The target is a WXG100 family type VII secretion target from Flexivirga.

Target sequence: MSDDPEQIRAQARRAARLAAEARQAATAVTSNTSIQWHSSGADRYRSKLSERAAEFRHRAGDFDELSRLLYSHARHVEDHERAIGTVMDGAGKVIDPLRLFS

Starting binder sequence: MSKKDRKKIKKLIKKLKKLRKKAKKLGLNASAKLIKDTIKLLKWLLKLSPATENLEEYEKVKDQIIKSAENFYDTVGDAVEEIEEAIENQ

A model of the two together, with the target as the first chain:
């Protein structure tokens, strides 16, 4: 199934990796403004470097939020599967999960 | 998924593929890798088939993936364009 919890978590990890890479890009832009970016034909870009770093950090935030949503989704699917499995595990049956809240 | 959303995702993948080619030509390997991973995320979304009990969560996930990918395309596209122009004016 396309919504298998492990597949969902794989995409959550991909989103987290994108967030980390976007932050690394922002740091690289900020850290290299006076040394590396000057010699690569980026002189025009220098005046906007802080703005670009901020934009990459915003994208990192967007991908972090997506990662959290995907992990929450995977956990919801997994918890539903565990609740069903607990009810159906005959020999070692746990009390009905709904009764645990009463 | 709606036909409208599927068409939007496919269009965004095409845009990202074009941007990735440009980034690679300019030697922007980190940007090209970010774009490649964004494309992979969108392709996974096209294959996703939500279960009925997860439909609301699916819609949130879908909307966030599309929004994040669009914002990413705009940000990286602007950066790539600015670098390309700087190189042309050297």
């Amino acid at each position: 199934m396309s919504d298998d919890p492990e597949q969902i978590r794989a995409q959550a990890r991909r989103a987290a990796r994108l967030a980390a890479e976007a932050r690394q890009a922002a740091t690289a832009v900020t850290s290299n403004t006076s040394i590396q970016w000057h010699s690569s034909g980026a002189d025009r870009y220098r005046s906007k470097l802080s703005e670009r770093a901020a934009e990459f950090r915003h994208r990192a935030g967007d991908f972090d939020e997506l990662s959290r949503l995907l992990y929450s989704h995977a956990r919801h699917v997994e918890d539903h599967e565990r609740a069903i499995g607990t009810v159906m595990d005959g020999a070692g049956k746990v009390i009905d999960p709904l009764r645990l809240f009463s | 998924m709606s036909k409208k959303d599927r068409k939007k995702i496919k269009k965004l993948i095409k845009k990202l593929k074009k941007l990735r080619k440009k980034a690679k030509k300019l030697g922007l390997n980190a940007s090209a890798k970010l774009i490649k991973d964004t494309i992979k995320l969108l392709k996974w979304l096209l294959k996703l088939s939500p279960a009925t009990e997860n439909l609301e969560e699916y819609e949130k996930v879908k909307d966030q993936i599309i929004k994040s990918a669009e914002n990413f395309y705009d940000t990286v596209g602007d950066a790539v364009e600015e670098i390309e122009e700087a190189i042309e004016n050297q």

All structures and outcomes here are computed rather than measured, with each effect judged by comparing predicted interfaces.

## Candidate 1: D37->F

On the binder's second helix, D37 forms a salt bridge with target R14 and touches L18, but lies near the like-charged E21. Would an aromatic ring serve better here?

Prediction: The replacement is deleterious, so the starting binder remains the parent sequence. F37 rests against target R17, L18 and E21. Elsewhere, binder L34 gains contact with target F56, while binder K47 loses its backbone hydrogen bond to target S2. The new packing probably cannot make up for the lost polar link to R14.

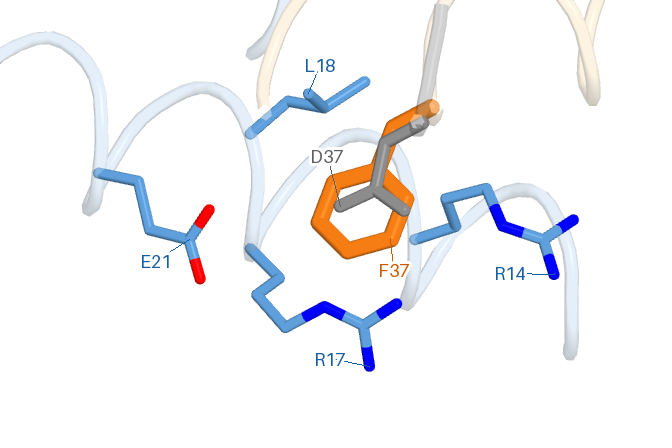
D37->F beside target R14, R17, L18 and E21, with the old side chain gray, the new one orange and target residues blue. These views use one predicted model apiece and draw its polar contacts as dashes; only those that persist from model to model count as bonds in the text.

## Candidate 2: D37->T

What if the same aspartate, paired with target R14, gives way to threonine, which is small and polar but uncharged?

Prediction: This candidate scores below the parent sequence and is set aside. T37 touches target R14 and L18 and removes the like-charge pairing with E21, but the salt bridge is gone. Mere contact with R14 seems a poor substitute for a polar bond to it.

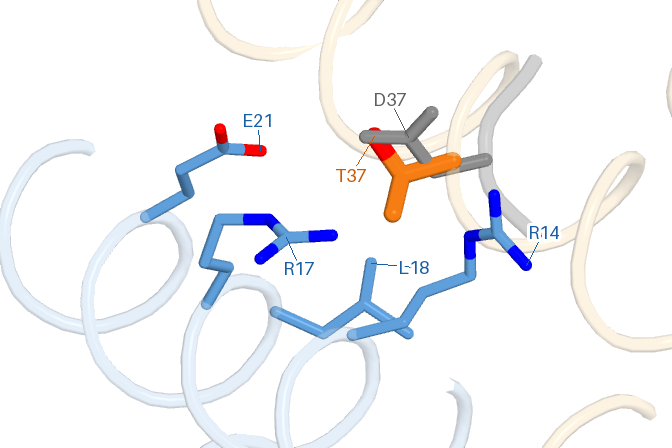
D37->T with target R14, R17, L18 and E21.

## Candidate 3: E82->R

E82, on the binder's third helix, forms a salt bridge with target R52. What follows from reversing its charge?

Prediction: The candidate underperforms severely in silico, and E82 stays. The binder can no longer be placed on the target with confidence, so no new contacts can be assigned. A likely cause is that attraction to R52 becomes repulsion between two arginines.

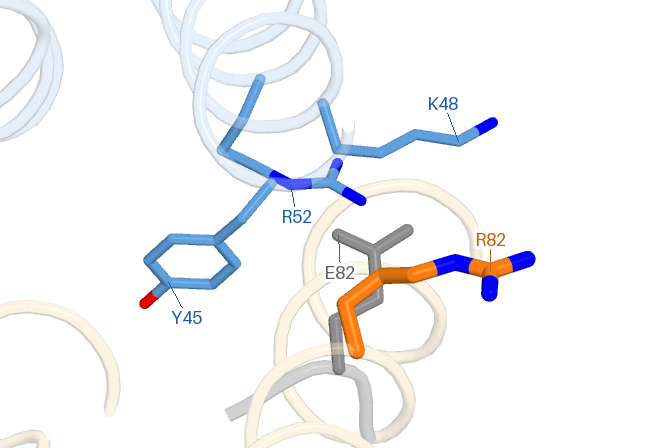
E82->R with target Y45, K48 and R52.

## Candidate 4: T38->D

Binder T38, on the second helix, only grazes target L18 and F63. How does an aspartate fare in its place?

Prediction: It is strongly deleterious and is not kept. The modelled complex is too uncertain to read contacts from. Plausibly, a carboxylate beside these nonpolar residues would have to shed water without gaining a charged partner, a cost that can arise even where the original residue makes little contact.

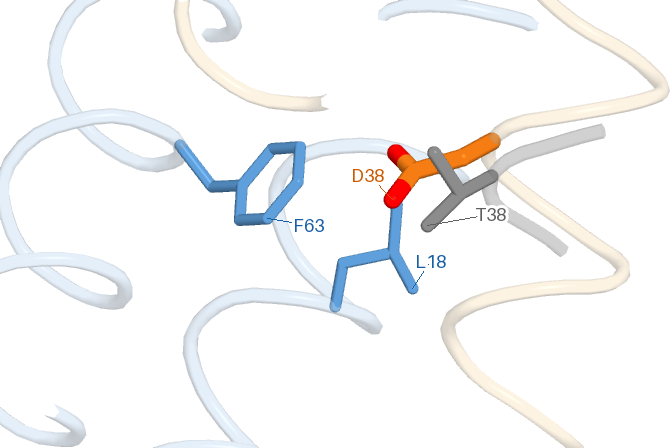
T38->D, laid onto the parent sequence's pose, with target L18 and F63.

## Candidate 5: W44->Y

Further along the second helix, binder W44 lies against target I8, Q11 and L70. Can a smaller aromatic side chain do the same job?

Prediction: Tyrosine scores below tryptophan, which is retained. Y44 touches target Q7 and Q11 but no longer reaches I8 or L70. The larger indole ring appears to matter because it spans those two hydrophobic side chains.

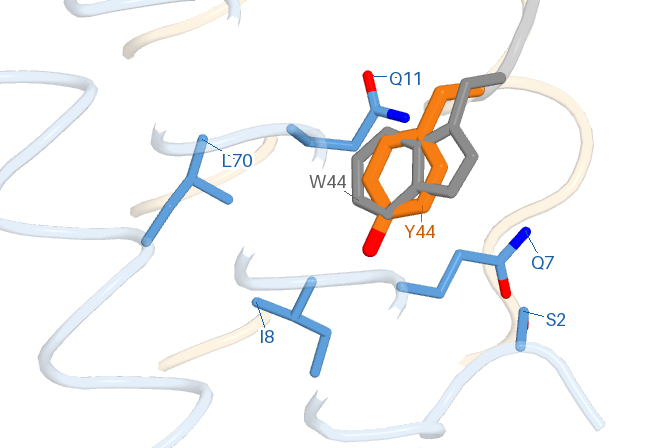
W44->Y among target S2, Q7, I8, Q11 and L70.

## Candidate 6: E53->Y

E53 sits in a binder loop and makes only glancing contact with target H80. What does a tyrosine do there?

Prediction: The candidate outperforms the parent sequence by a wide margin in silico and takes its place. Y53 settles against target H80. Binder K60 also gains contact with target L69, while binder V61 loses contact with target L70. The gain probably comes from the aromatic ring, which offers the histidine a broad, rigid surface that a flexible glutamate lacks.

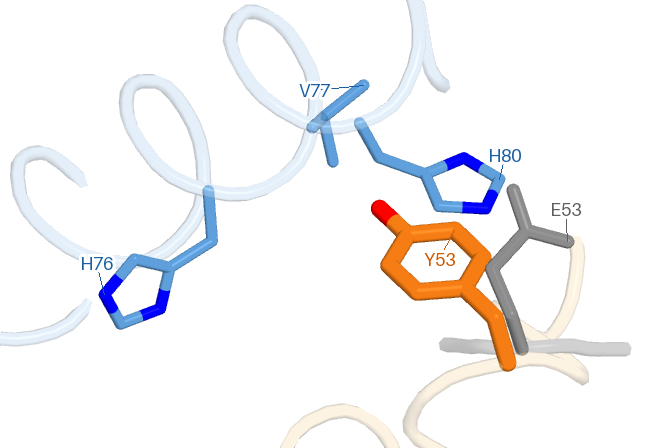
E53->Y near target H76, V77 and H80.

## Candidate 7: Q90->L

The binder's C-terminal residue, Q90, touches target S40 and forms a hydrogen bond with it. Does it matter if a nonpolar leucine ends the chain?

Prediction: The replacement is neutral and is not carried forward. L90 finds no stable contact with the target, and binder L41 loses its contact with target Q11. Chain ends tend to be mobile, so the original hydrogen bond may be worth little.

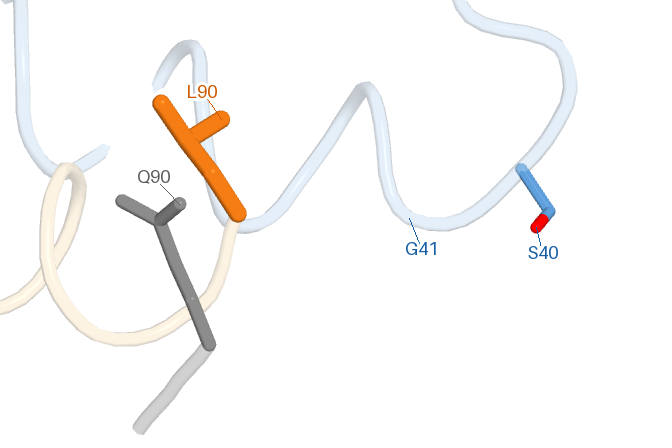
Q90->L with target S40 and G41.

## Candidate 8: L41->G

Binder L41, on the second helix, leans on target Q11. What happens when glycine removes the side chain altogether?

Prediction: This candidate underperforms in silico, so L41 stays. G41 makes only faint contact with target Q11 and R14. The loss may reflect a gap in the interface, glycine's tendency to loosen a helix, or both.

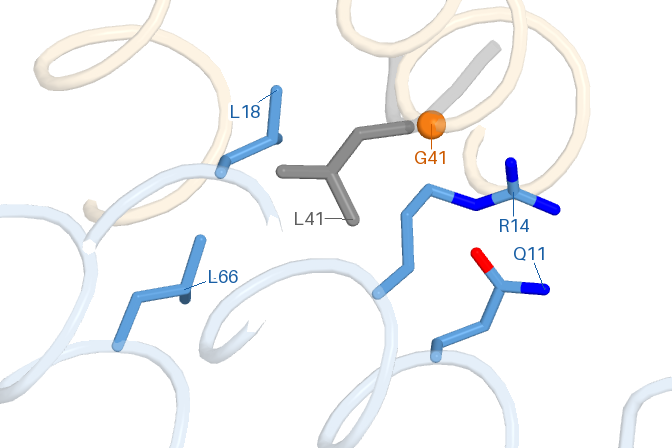
L41->G with target Q11, R14, L18 and L66.

## Candidate 9: L48->Y

In the parent sequence, loop residue L48 makes a backbone hydrogen bond to target S2. How does tyrosine, with its ring and hydroxyl group, compare?

Prediction: The two score about level, and leucine is retained. Y48 forms hydrogen bonds with target D3 and H73 and lies against both, as well as I8. Binder N54 and A79 also gain contacts, with target H73 and F56 respectively. The contacts do not explain why these additions bring no benefit.

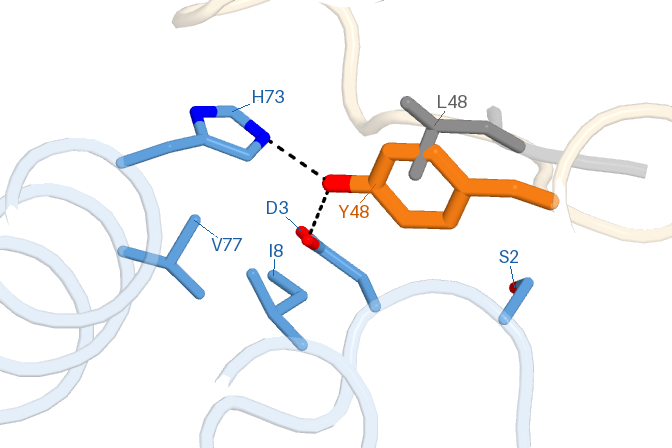
L48->Y among target S2, D3, I8, H73 and V77.

## Candidate 10: L34->M

On the second helix, binder L34 sits against target L18 and E21. What changes with methionine, which is also nonpolar but longer and unbranched?

Prediction: The replacement is beneficial, and M34 joins Y53 in the parent sequence. It keeps the contacts with target L18 and E21 and extends to A22. Its reach and flexibility probably let it fit this patch of the target helix more closely.

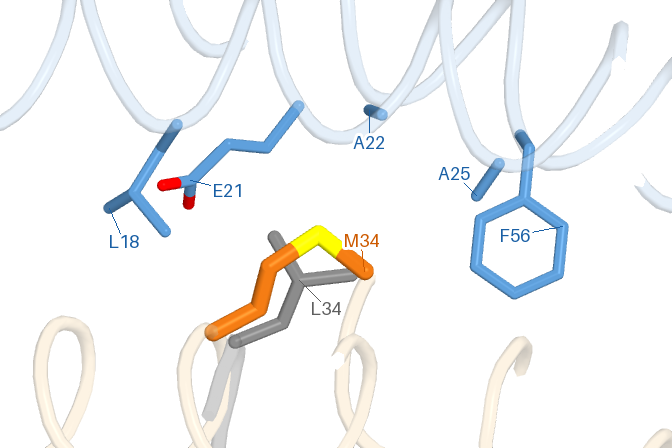
L34->M with target L18, E21, A22, A25 and F56.

## Candidate 11: E82->D

Binder E82 now touches target K48 and R52 and keeps its salt bridge to the latter. What if the charge stays but the side chain shortens?

Prediction: The effect is neutral, and the parent sequence stands. D82 still touches target K48 and pairs with R52. Set beside the arginine result, this suggests that charge matters more than length at this position.

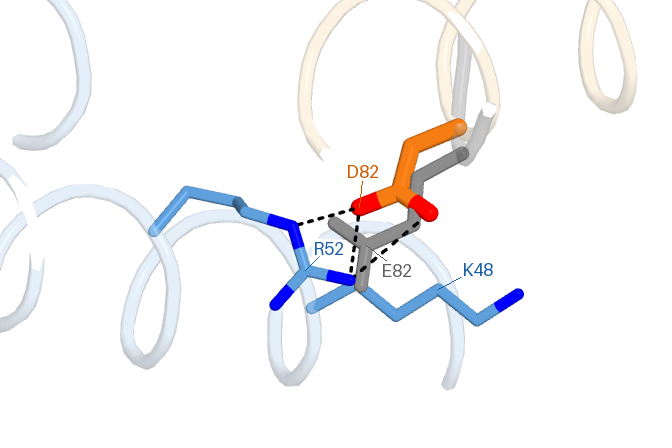
E82->D beside target K48 and R52.

## Candidate 12: E57->L

E57, on the binder's third helix, lies against target H73 and H76 and forms hydrogen bonds with both. How does leucine, whose side chain cannot form such bonds, perform?

Prediction: It scores on a par with glutamate and is not adopted. L57 still touches both histidines. Binder L41 and V61 gain contacts with target L66 and L70 respectively, and binder Q64 gains a hydrogen bond to the backbone of target D62. Either covering the histidines is enough, or these gains offset the lost bonds.

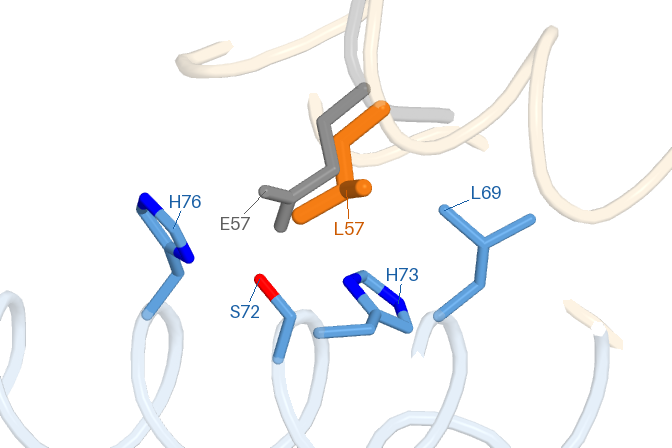
E57->L with target L69, S72, H73 and H76.

## Candidate 13: N71->D

Binder N71, on the third helix, rests on target R59. What does a negative charge next to that arginine do?

Prediction: The replacement is neutral, so N71 remains. D71 touches R59 without forming a salt bridge and sits close to the negatively charged target D62. Attraction to one neighbor may be cancelled by repulsion from the other.

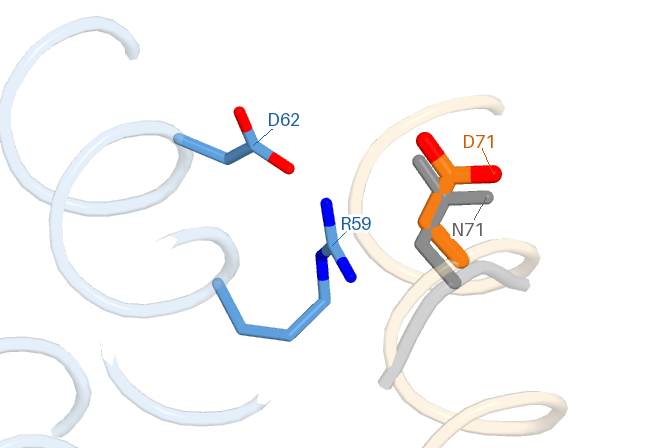
N71->D near target R59 and D62.

## Candidate 14: K47->A

At the end of the second helix, binder K47 makes a backbone hydrogen bond to target S2. What comes of trimming it to alanine?

Prediction: The candidate ties with the parent sequence in silico and is not kept. A47 only brushes S2. Binder L41 gains contact with target L66, binder Q64 touches target E65 and forms a hydrogen bond to the D62 backbone, and binder V61 loses contact with target L69. The lysine seems to contribute little, though these shifts could mask a loss.

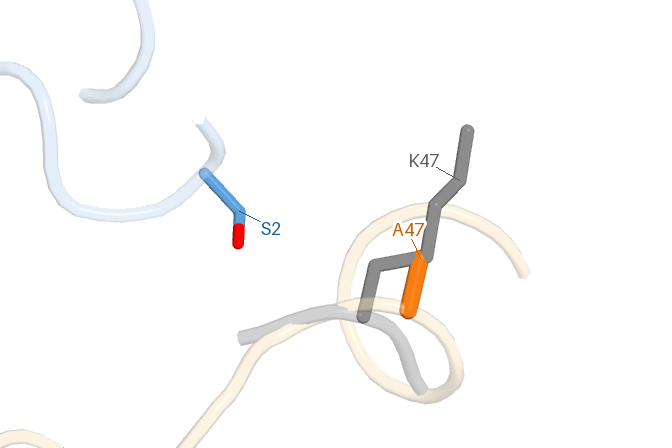
K47->A with target S2.

## Candidate 15: N71->Q

Glutamine keeps the amide of binder N71 and adds a carbon. Does the extra length matter where N71 meets target R59?

Prediction: The change is neutral and leaves the parent sequence as it is. Q71 lies against R59 just as asparagine does. With aspartate also tolerated, this position seems to accept a range of polar side chains.

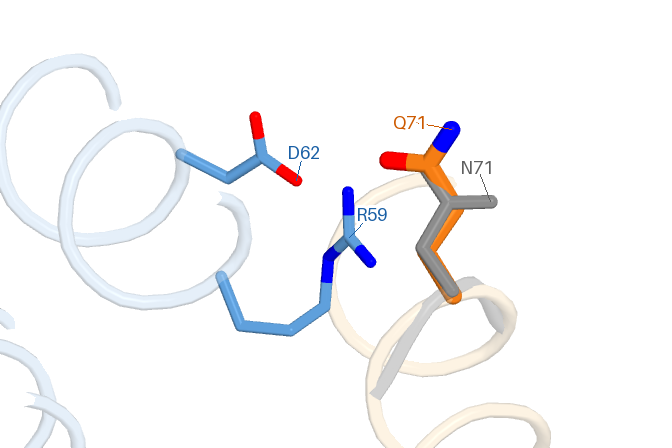
N71->Q beside target R59 and D62.

## Candidate 16: D37->Q

Binder D37 touches target R14 and L18, forms a salt bridge with R14 and remains near target E21. How does an uncharged glutamine fare here?

Prediction: It scores about the same as aspartate, which stays. Q37 keeps the contacts with R14 and L18 and trades the salt bridge for a hydrogen bond to R14. Phenylalanine and threonine, tried on the starting binder, make no such bond and score lower, so a polar bond to R14 appears to matter more than the charge itself.

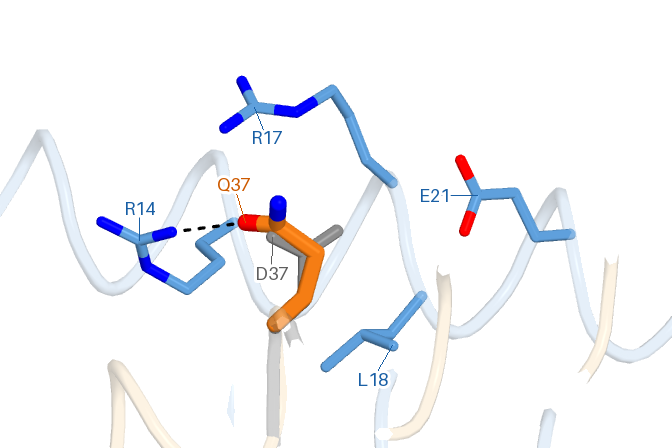
D37->Q with target R14, R17, L18 and E21.

## What the predictions favor

The best design carries L34->M/E53->Y. It scores far above the starting binder, and its interface is predicted with confidence.

Final binder sequence: MSKKDRKKIKKLIKKLKKLRKKAKKLGLNASAKMIKDTIKLLKWLLKLSPATYNLEEYEKVKDQIIKSAENFYDTVGDAVEEIEEAIENQ

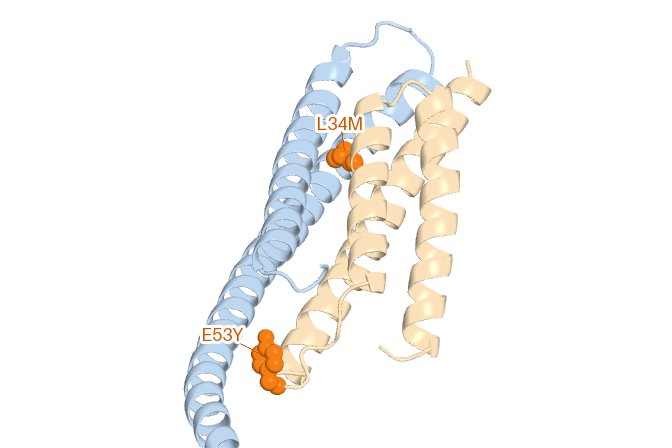
The whole final complex, with the target pale blue, the binder pale orange and the side chains from L34->M/E53->Y as orange spheres.

In the modelled complex, the binder's second and third helices and the loop between them carry the interface. The predictions favor an aromatic ring at binder position 53 against target H80, the source of the largest gain, and methionine at 34 reaching target L18, E21 and A22. They also prefer tryptophan to tyrosine at 44, across target I8 and L70, and leucine to glycine at 41. Binder I65, F72 and V76 cover target L66, F63 and F56 respectively, although no candidate tests them.

Two target arginines appear to need suitable partners: R52 an acidic residue of either length at binder position 82, and R14 a salt bridge or hydrogen bond from position 37, as aspartate or glutamine supplies. Binder positions 47, 48, 57, 71 and 90 tolerate the replacements tried but gain nothing from them. The predictions weigh most heavily against a positive charge at 82, facing target R52, and a negative charge at 38, beside the target's nonpolar L18 and F63.